Editing a nanobody against bacterial toluene monooxygenase

The starting design was a 116-residue nanobody: EVQLQASGGGLVQAGGSLRLSCAASRSISNVLRNGWYRQAPGKQRELVASILVNGGIEYPDSVKGRFAISRDNAENTVYLQMNSLKPEDTAVYYCNTRTFDGRDFWGQGTQVTVSS

Its target was this sequence from bacterial toluene monooxygenase: MMSEEVAGVYDRVGPVLQAGTVTNAIIAAIKDLNKDVMVVDRGAYVRVLVPQCCVVTRSAIEKHLGRPFRFPGELETVMSAFKGSLQLNQEDAAWRFAVRTRKSG

Folding the sequences together gives this model.
């Protein structure tokens, strides 16, 4: 266990997902597209956390699920909560550590 | 204001190659995704390649193994190497940059025409 892991806890972002087959595919897709993915299994739900930015795409989920995935609707159905600033569209979802955007700083 | 300039299109024989470039007029902060899209007449625009801020790459099956996206952050440029081109690849190709705050920047299209 490294001290950097503790220092990064405040900037970890991502979804909280209801356990199940769809969630397993979402987690696999997140692992394909992101580094340093932390998965905390709480039985009925699973927390997924990625430093700074977590991204998942419809196509990556479909690869693991083996069927068309209604995006973002099916994601929203299993996502009970999340950390970070969430951006959704019909192709991807991104959770970002909420950084103030004052560009002059 | 950031402008994306797509270039490198042209006429090529089937089996040939082209390399598209997408240069940003300046660095774009807060980038989530760089992508290449294409649109043939009468068809919907489709994703051809994307590269995420973290380096993750995706291709649809129709181009996998033939196309390669890459990014040069020092030059603010994204590339699409297209090999083994087919007549079905004929389309206008557009580059796109999406930011975490939901802004999209689109380049002007560059025509790719593949003759048999």
């Amino acid at each position: 266990m490294m001290s950097e892991e503790v220092a990064g806890v405040y900037d970890r972002v991502g979804p909280v997902l209801q356990a199940g087959t769809v969630t397993n595919a979402i987690i696999a897709a997140i692992k394909d597209l992101n580094k340093d993915v932390m998965v905390v299994d709480r039985g009925a739900y699973v927390r997924v956390l990625v430093p700074q930015c977590c991204v998942v795409t419809r196509s990556a989920i479909e690869k693991h699920l083996g069927r068309p995935f209604r995006f973002p609707g099916e994601l929203e159905t299993v996502m009970s909560a999340f950390k970070g600033s969430l951006q959704l569209n019909q192709e991807d979802a991104a959770w970002r550590f909420a950084v103030r955007t004052r560009k002059s700083g | 204001e950031v402008q994306l300039q797509a270039s490198g299109g042209g006429l090529v024989q089937a089996g040939g190659s082209l390399r598209l470039s997408c240069a940003a007029s300046r660095s774009i902060s807060n980038v989530l995704r760089n992508g290449w899209y294409r649109q043939a007449p009468g068809k919907q625009r489709e994703l051809v390649a994307s590269i995420l801020v973290n380096g993750g790459i995706e291709y649809p099956d129709s181009v996998k193994g033939r196309f390669a996206i890459s990014r040069d952050n020092a030059e603010n440029t994204v590339y699409l190497q297209m090999n083994s081109l087919k007549p079905e690849d004929t389309a206008v190709y557009y580059c796109n940059t999406r930011t975490f705050d939901g802004r999209d920047f689109w380049g002007q299209g560059t025509q790719v025409t593949v003759s048999s």

All structures and binding effects here were computed and would need experiments to confirm them. Numbering is sequential along each chain, not by an antibody scheme.

All three binding loops met the target. In CDR1, Leu32 rested on target strand residues Val55 and Ala94, Asn30 hydrogen-bonded to target Arg96, and Arg33 formed a salt bridge with target Asp92. In CDR2, Leu52 lay against target Leu33 and Val55, while Asn54 hydrogen-bonded to target Asn34, and Glu58 to target Thr57, Ser59 and the Ala60 backbone. In CDR3, Arg98 also paired with target Asp92, and Phe100 covered target Cys53, Ala94 and Arg96.

The first candidate, p.Val53His in CDR2, was predicted to bind better than the start. Valine had only grazed target Cys53, whereas the larger histidine ring settled against it, plausibly filling spare room. Binder Arg33 also gained contact with target Thr57, although binder Asn54 lost its hydrogen bond to target Asn34. The edit was kept.

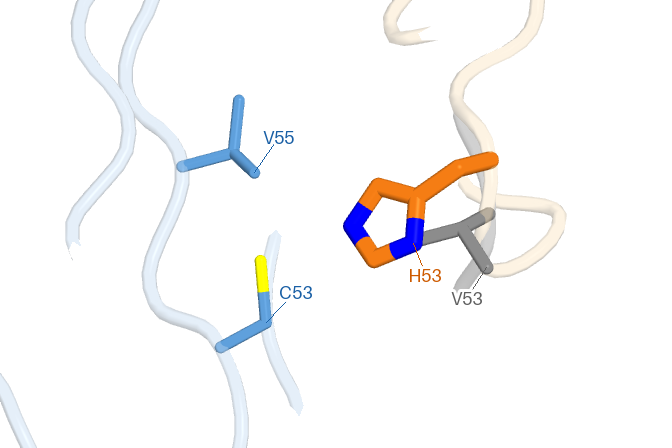
The p.Val53His edit beside target Cys53 and Val55, with the old side chain gray, the new one orange and target residues blue. These views use one predicted model apiece and draw its polar contacts as dashes; only those that persist from model to model count as bonds in the text.

For p.Glu58Asp in CDR2, the predicted effect was strongly negative against the best design so far. Besides its hydrogen bonds, glutamate had leaned on target Leu33 and Thr57. Aspartate has the same charge but is one carbon shorter, so lost reach was a likely cause, though no reliable pose emerged to check this.

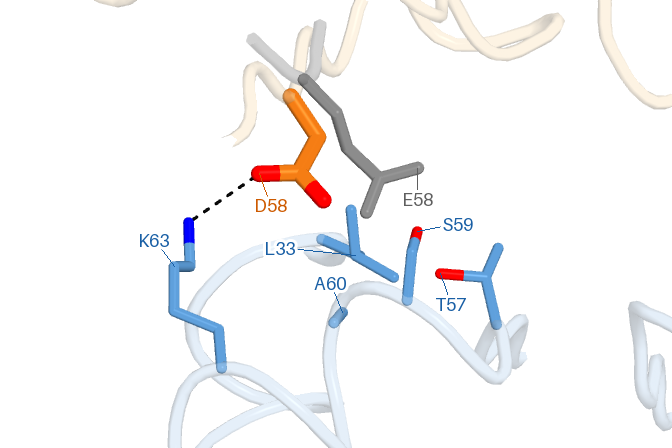
The p.Glu58Asp edit with target Leu33, Thr57, Ser59, Ala60 and Lys63.

With p.Phe100His in CDR3, the nanobody was predicted to bind much more weakly. It could not be placed with confidence. Phenylalanine had spanned target Cys53, Ala94 and Arg96, and a smaller, more polar ring probably suited that patch poorly. Phe100 stayed.

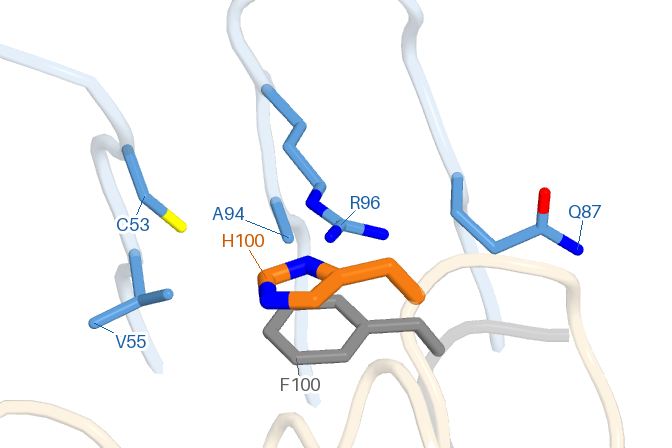
The p.Phe100His edit near target Cys53, Ala94 and Arg96.

The pair p.Leu32Ile + p.Arg98Ser, in CDR1 and CDR3, left predicted binding about unchanged. Isoleucine covered target Val55 and Ala94 as leucine had. Serine gave up arginine's contact with target Glu91 and replaced the salt bridge to target Asp92 with a hydrogen bond, while binder Leu47 came against target Ser59. The substitutions seemed tolerable together, but neither was kept.

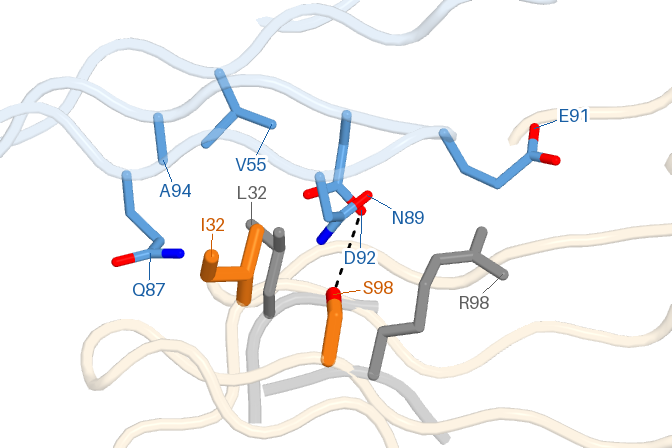
The p.Leu32Ile + p.Arg98Ser edits near target Val55, Glu91, Asp92 and Ala94.

The CDR2 candidate p.Gly56Ala + p.Glu58Asp was far inferior by the score. Alanine added contact with target Leu33. Aspartate still hydrogen-bonded to target Ser59 and found a salt bridge with target Lys63, but let go of Leu33, Thr57 and the Ala60 backbone. Binder Arg33 also left target Thr57. The new contacts apparently did not repay these losses, and the pair was dropped.

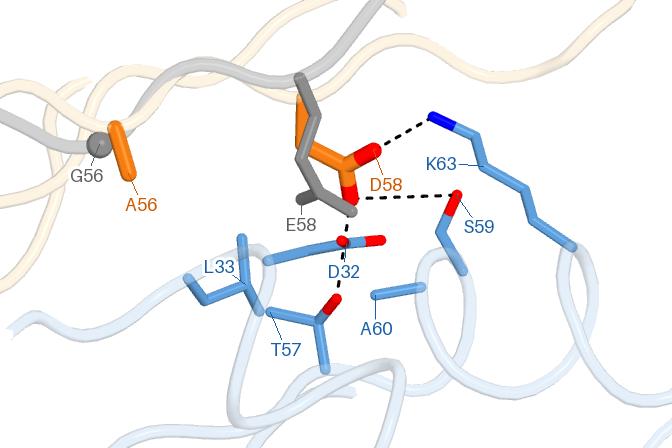
The p.Gly56Ala + p.Glu58Asp edits near target Leu33, Thr57, Ser59 and Lys63.

Next, p.Glu58Tyr was predicted to bind far worse and was discarded. No dependable pose was found. A bulky, neutral ring presumably could not reproduce the carboxylate's hydrogen bonds to target Thr57, Ser59 and the Ala60 backbone.

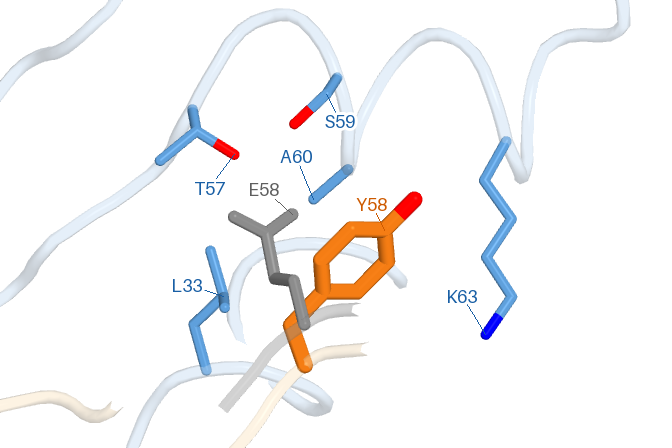
The p.Glu58Tyr edit among target Leu33, Thr57, Ser59, Ala60 and Lys63.

Combining p.Arg33Ser + p.Phe100Leu had a large negative predicted effect, and the placement became uncertain. Serine lacked the charge and length with which arginine had engaged target Asp92, Thr57 and Ser59. Leucine lacked the flat ring that had lain over target Cys53, Ala94 and Arg96. Either edit could have been responsible, and neither went forward.

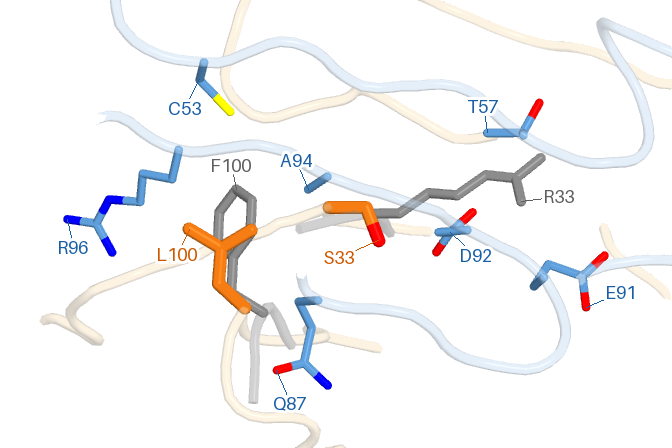
The p.Arg33Ser + p.Phe100Leu edits with target Cys53, Thr57, Asp92, Ala94 and Arg96.

The candidate p.His53Ser was predicted to bind more weakly than the best design so far. The small serine lost the contact with target Cys53, and binder Arg33 and Glu58 no longer pressed against target Thr57, although binder Asn54 regained its hydrogen bond to target Asn34. This supported the idea that histidine's bulk was useful, and His53 remained.

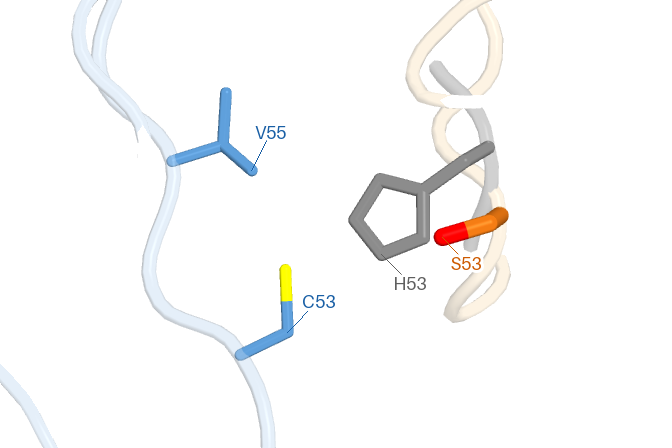
The p.His53Ser edit beside target Cys53 and Val55.

By the score, p.Arg33Lys + p.Thr99Asn was inferior, so it was set aside. Lysine formed salt bridges with target Glu91 and Asp92 but lost arginine's contact with target Thr57 and hydrogen bond to Ser59. Position 99 in CDR3 had no lasting target contact with either residue. Charge alone may therefore not have sufficed at binder position 33, though the edits were not separated.

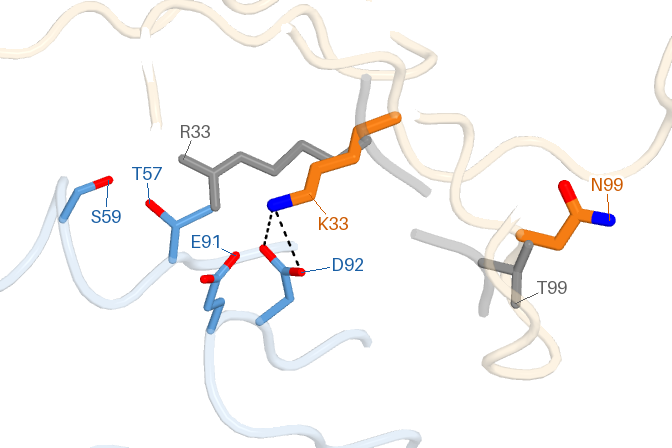
The p.Arg33Lys + p.Thr99Asn edits with target Thr57, Ser59, Glu91 and Asp92.

The single edit p.Arg33Tyr was predicted to bind far worse. It yielded no trustworthy pose, but tyrosine cannot form a salt bridge with target Asp92, which fitted a need for positive charge here. Arg33 was retained.

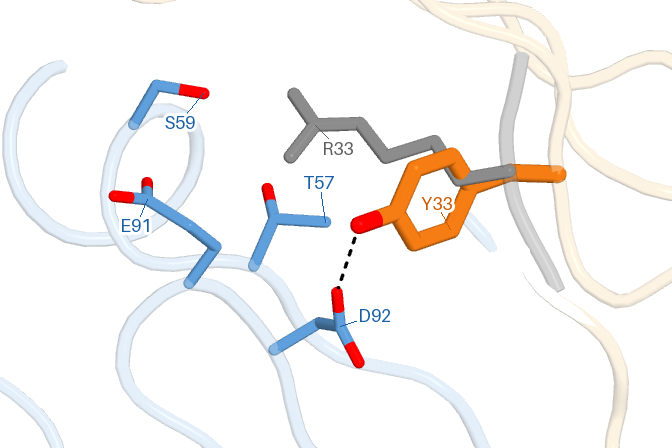
The p.Arg33Tyr edit near target Thr57, Ser59, Glu91 and Asp92.

For p.Ile57Thr in CDR2, the predicted effect was positive. Neither isoleucine nor the smaller, polar threonine touched the target consistently, so the contacts did not explain the gain. Binder Thr57 joined His53 in the best design so far.

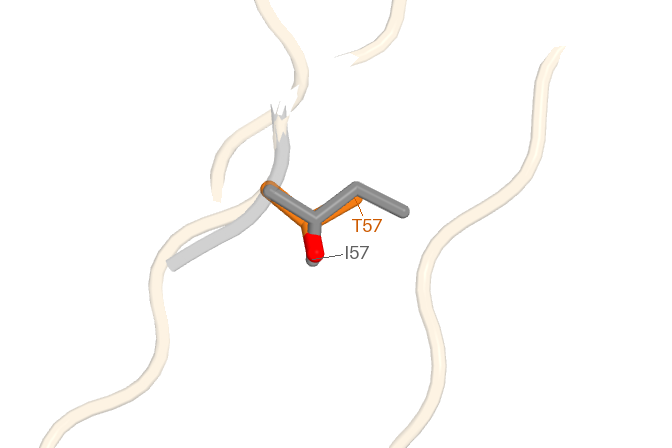
The p.Ile57Thr edit, with no target residue close enough to draw.

On this new background, p.Glu58Asp was predicted to bind much more weakly once again. No reliable pose emerged to compare with glutamate's hold on target Thr57, Ser59 and Ala60. Changing the neighbouring binder residue had not made the shorter acid acceptable, and Glu58 stayed.

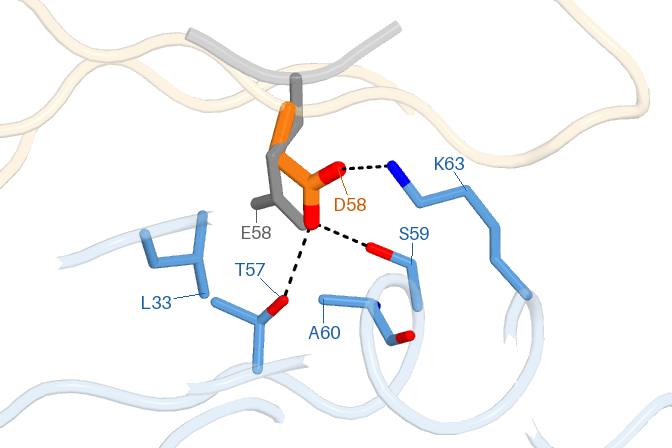
The p.Glu58Asp edit beside target Leu33, Thr57, Ser59, Ala60 and Lys63.

The CDR2 pair p.Leu52Phe + p.Glu58Asp was far inferior by the score and was not kept. Phenylalanine held target Val55 but exchanged target Leu33 for Thr57. Aspartate hydrogen-bonded to target Thr57 and Ser59 yet missed Leu33 and the Ala60 backbone. Binder Leu32, Arg33 and Phe100 lost contact with target Val55, Thr57 and Ala94, respectively, suggesting a wider shift. Since aspartate had fared badly alone, the effect of phenylalanine remained unclear.

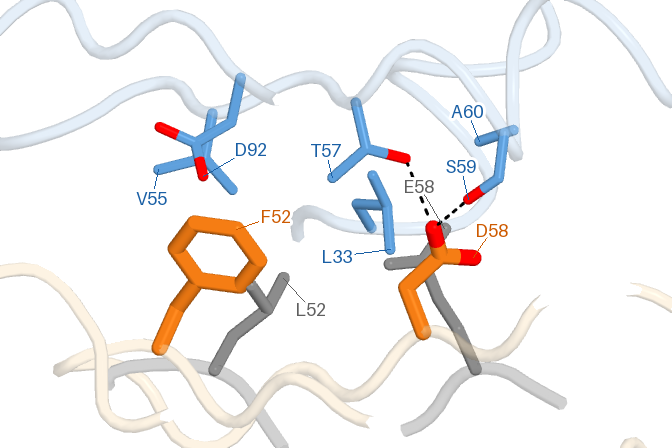
The p.Leu52Phe + p.Glu58Asp edits with target Leu33, Val55, Thr57, Ser59 and Ala60.

With p.Gly56Ala + p.Gly102Arg, in CDR2 and CDR3, the nanobody was predicted to bind much more tightly. Alanine set a methyl group against target Leu33, where glycine had made no stable contact. Arginine lay along target strand residue Gln87, which the other glycine had only brushed. Both plausibly added useful contact surface, though their shares of the gain were unknown. Both were carried forward.

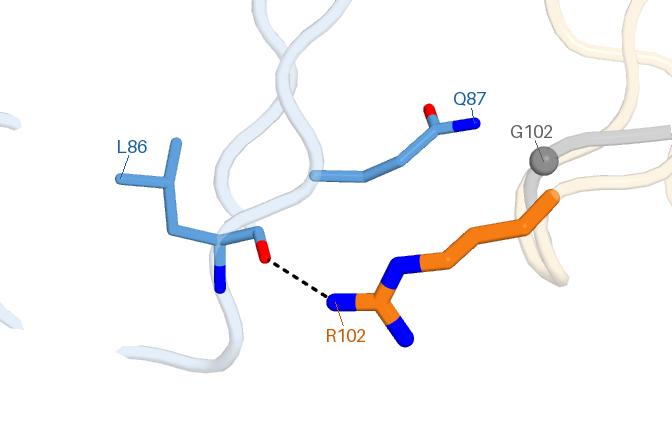
The p.Gly102Arg edit beside target Leu86 and Gln87.

The predicted effect of p.Arg102Tyr was strongly negative against the best design so far. Tyrosine still rested on target Gln87, so the contacts gave no clear reason. Arginine's charge or flexibility may have mattered, and it was retained.

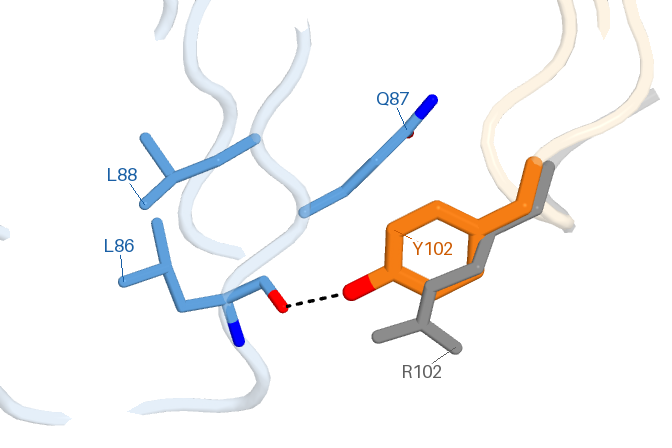
The p.Arg102Tyr edit with target Leu86, Gln87 and Leu88.

The candidate p.Arg102Leu was predicted to bind far worse and was dropped. Leucine touched target Gln87 and also Leu88. Binder Asn30 gained a hydrogen bond to target Arg96, and binder Arg33 and Tyr37 gained a salt bridge and a hydrogen bond, respectively, to target Glu91, while Arg33 left target Thr57. These mostly added contacts did not account for the decline, though arginine's charge had again been removed.

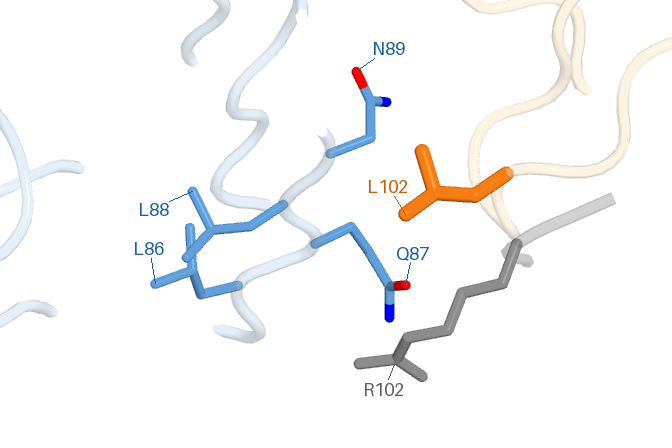
The p.Arg102Leu edit with target Leu86, Gln87, Leu88 and Asn89.

The overall best design carried p.Val53His + p.Gly56Ala + p.Ile57Thr + p.Gly102Arg: EVQLQASGGGLVQAGGSLRLSCAASRSISNVLRNGWYRQAPGKQRELVASILHNGATEYPDSVKGRFAISRDNAENTVYLQMNSLKPEDTAVYYCNTRTFDRRDFWGQGTQVTVSS

It was predicted to bind far better than the start, with a confidently modelled interface. In that model, binder Asn54 and Arg33 hydrogen-bonded to the backbones of target Leu33 and Glu91, respectively, and the backbone of binder Thr99 to target Gln87. Binder framework residue Lys64 sat near target Lys63, a possible repulsion that no candidate tested.

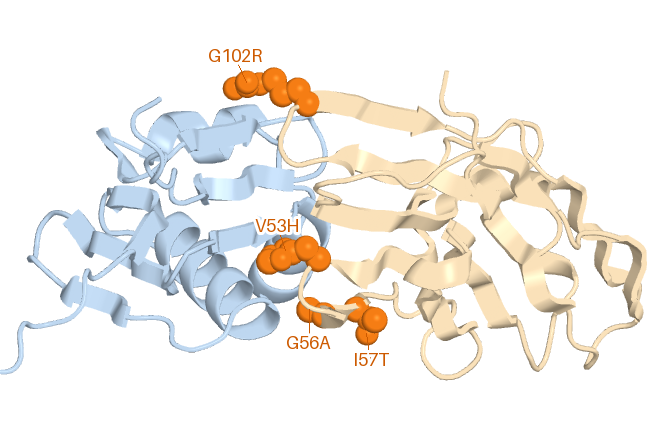
The whole final complex, with the target pale blue, the binder pale orange and side chains that differ from the start as orange spheres.

Taken together, the predictions favored a binder anchored by Glu58, long enough to reach target Thr57, Ser59 and the Ala60 backbone; by Arg33, linking target Asp92 and Thr57; and by the nonpolar ring of Phe100 over target Cys53, Ala94 and Arg96. Aliphatic side chains at binder positions 32 and 52 covered the area around target Val55. The predictions also favored histidine at binder position 53 against target Cys53, threonine at 57 for no visible reason, and, as a pair, Ala56 on target Leu33 and Arg102 on target Gln87. Binder Arg98 appeared replaceable by serine, at least alongside Ile32. They argued against aspartate or tyrosine at binder position 58, tyrosine at 33, histidine at 100, serine at 53, and tyrosine or leucine at 102. Serine or lysine at 33, asparagine at 99, leucine at 100 and phenylalanine at 52 were disfavored only within paired edits, so their individual effects remained uncertain.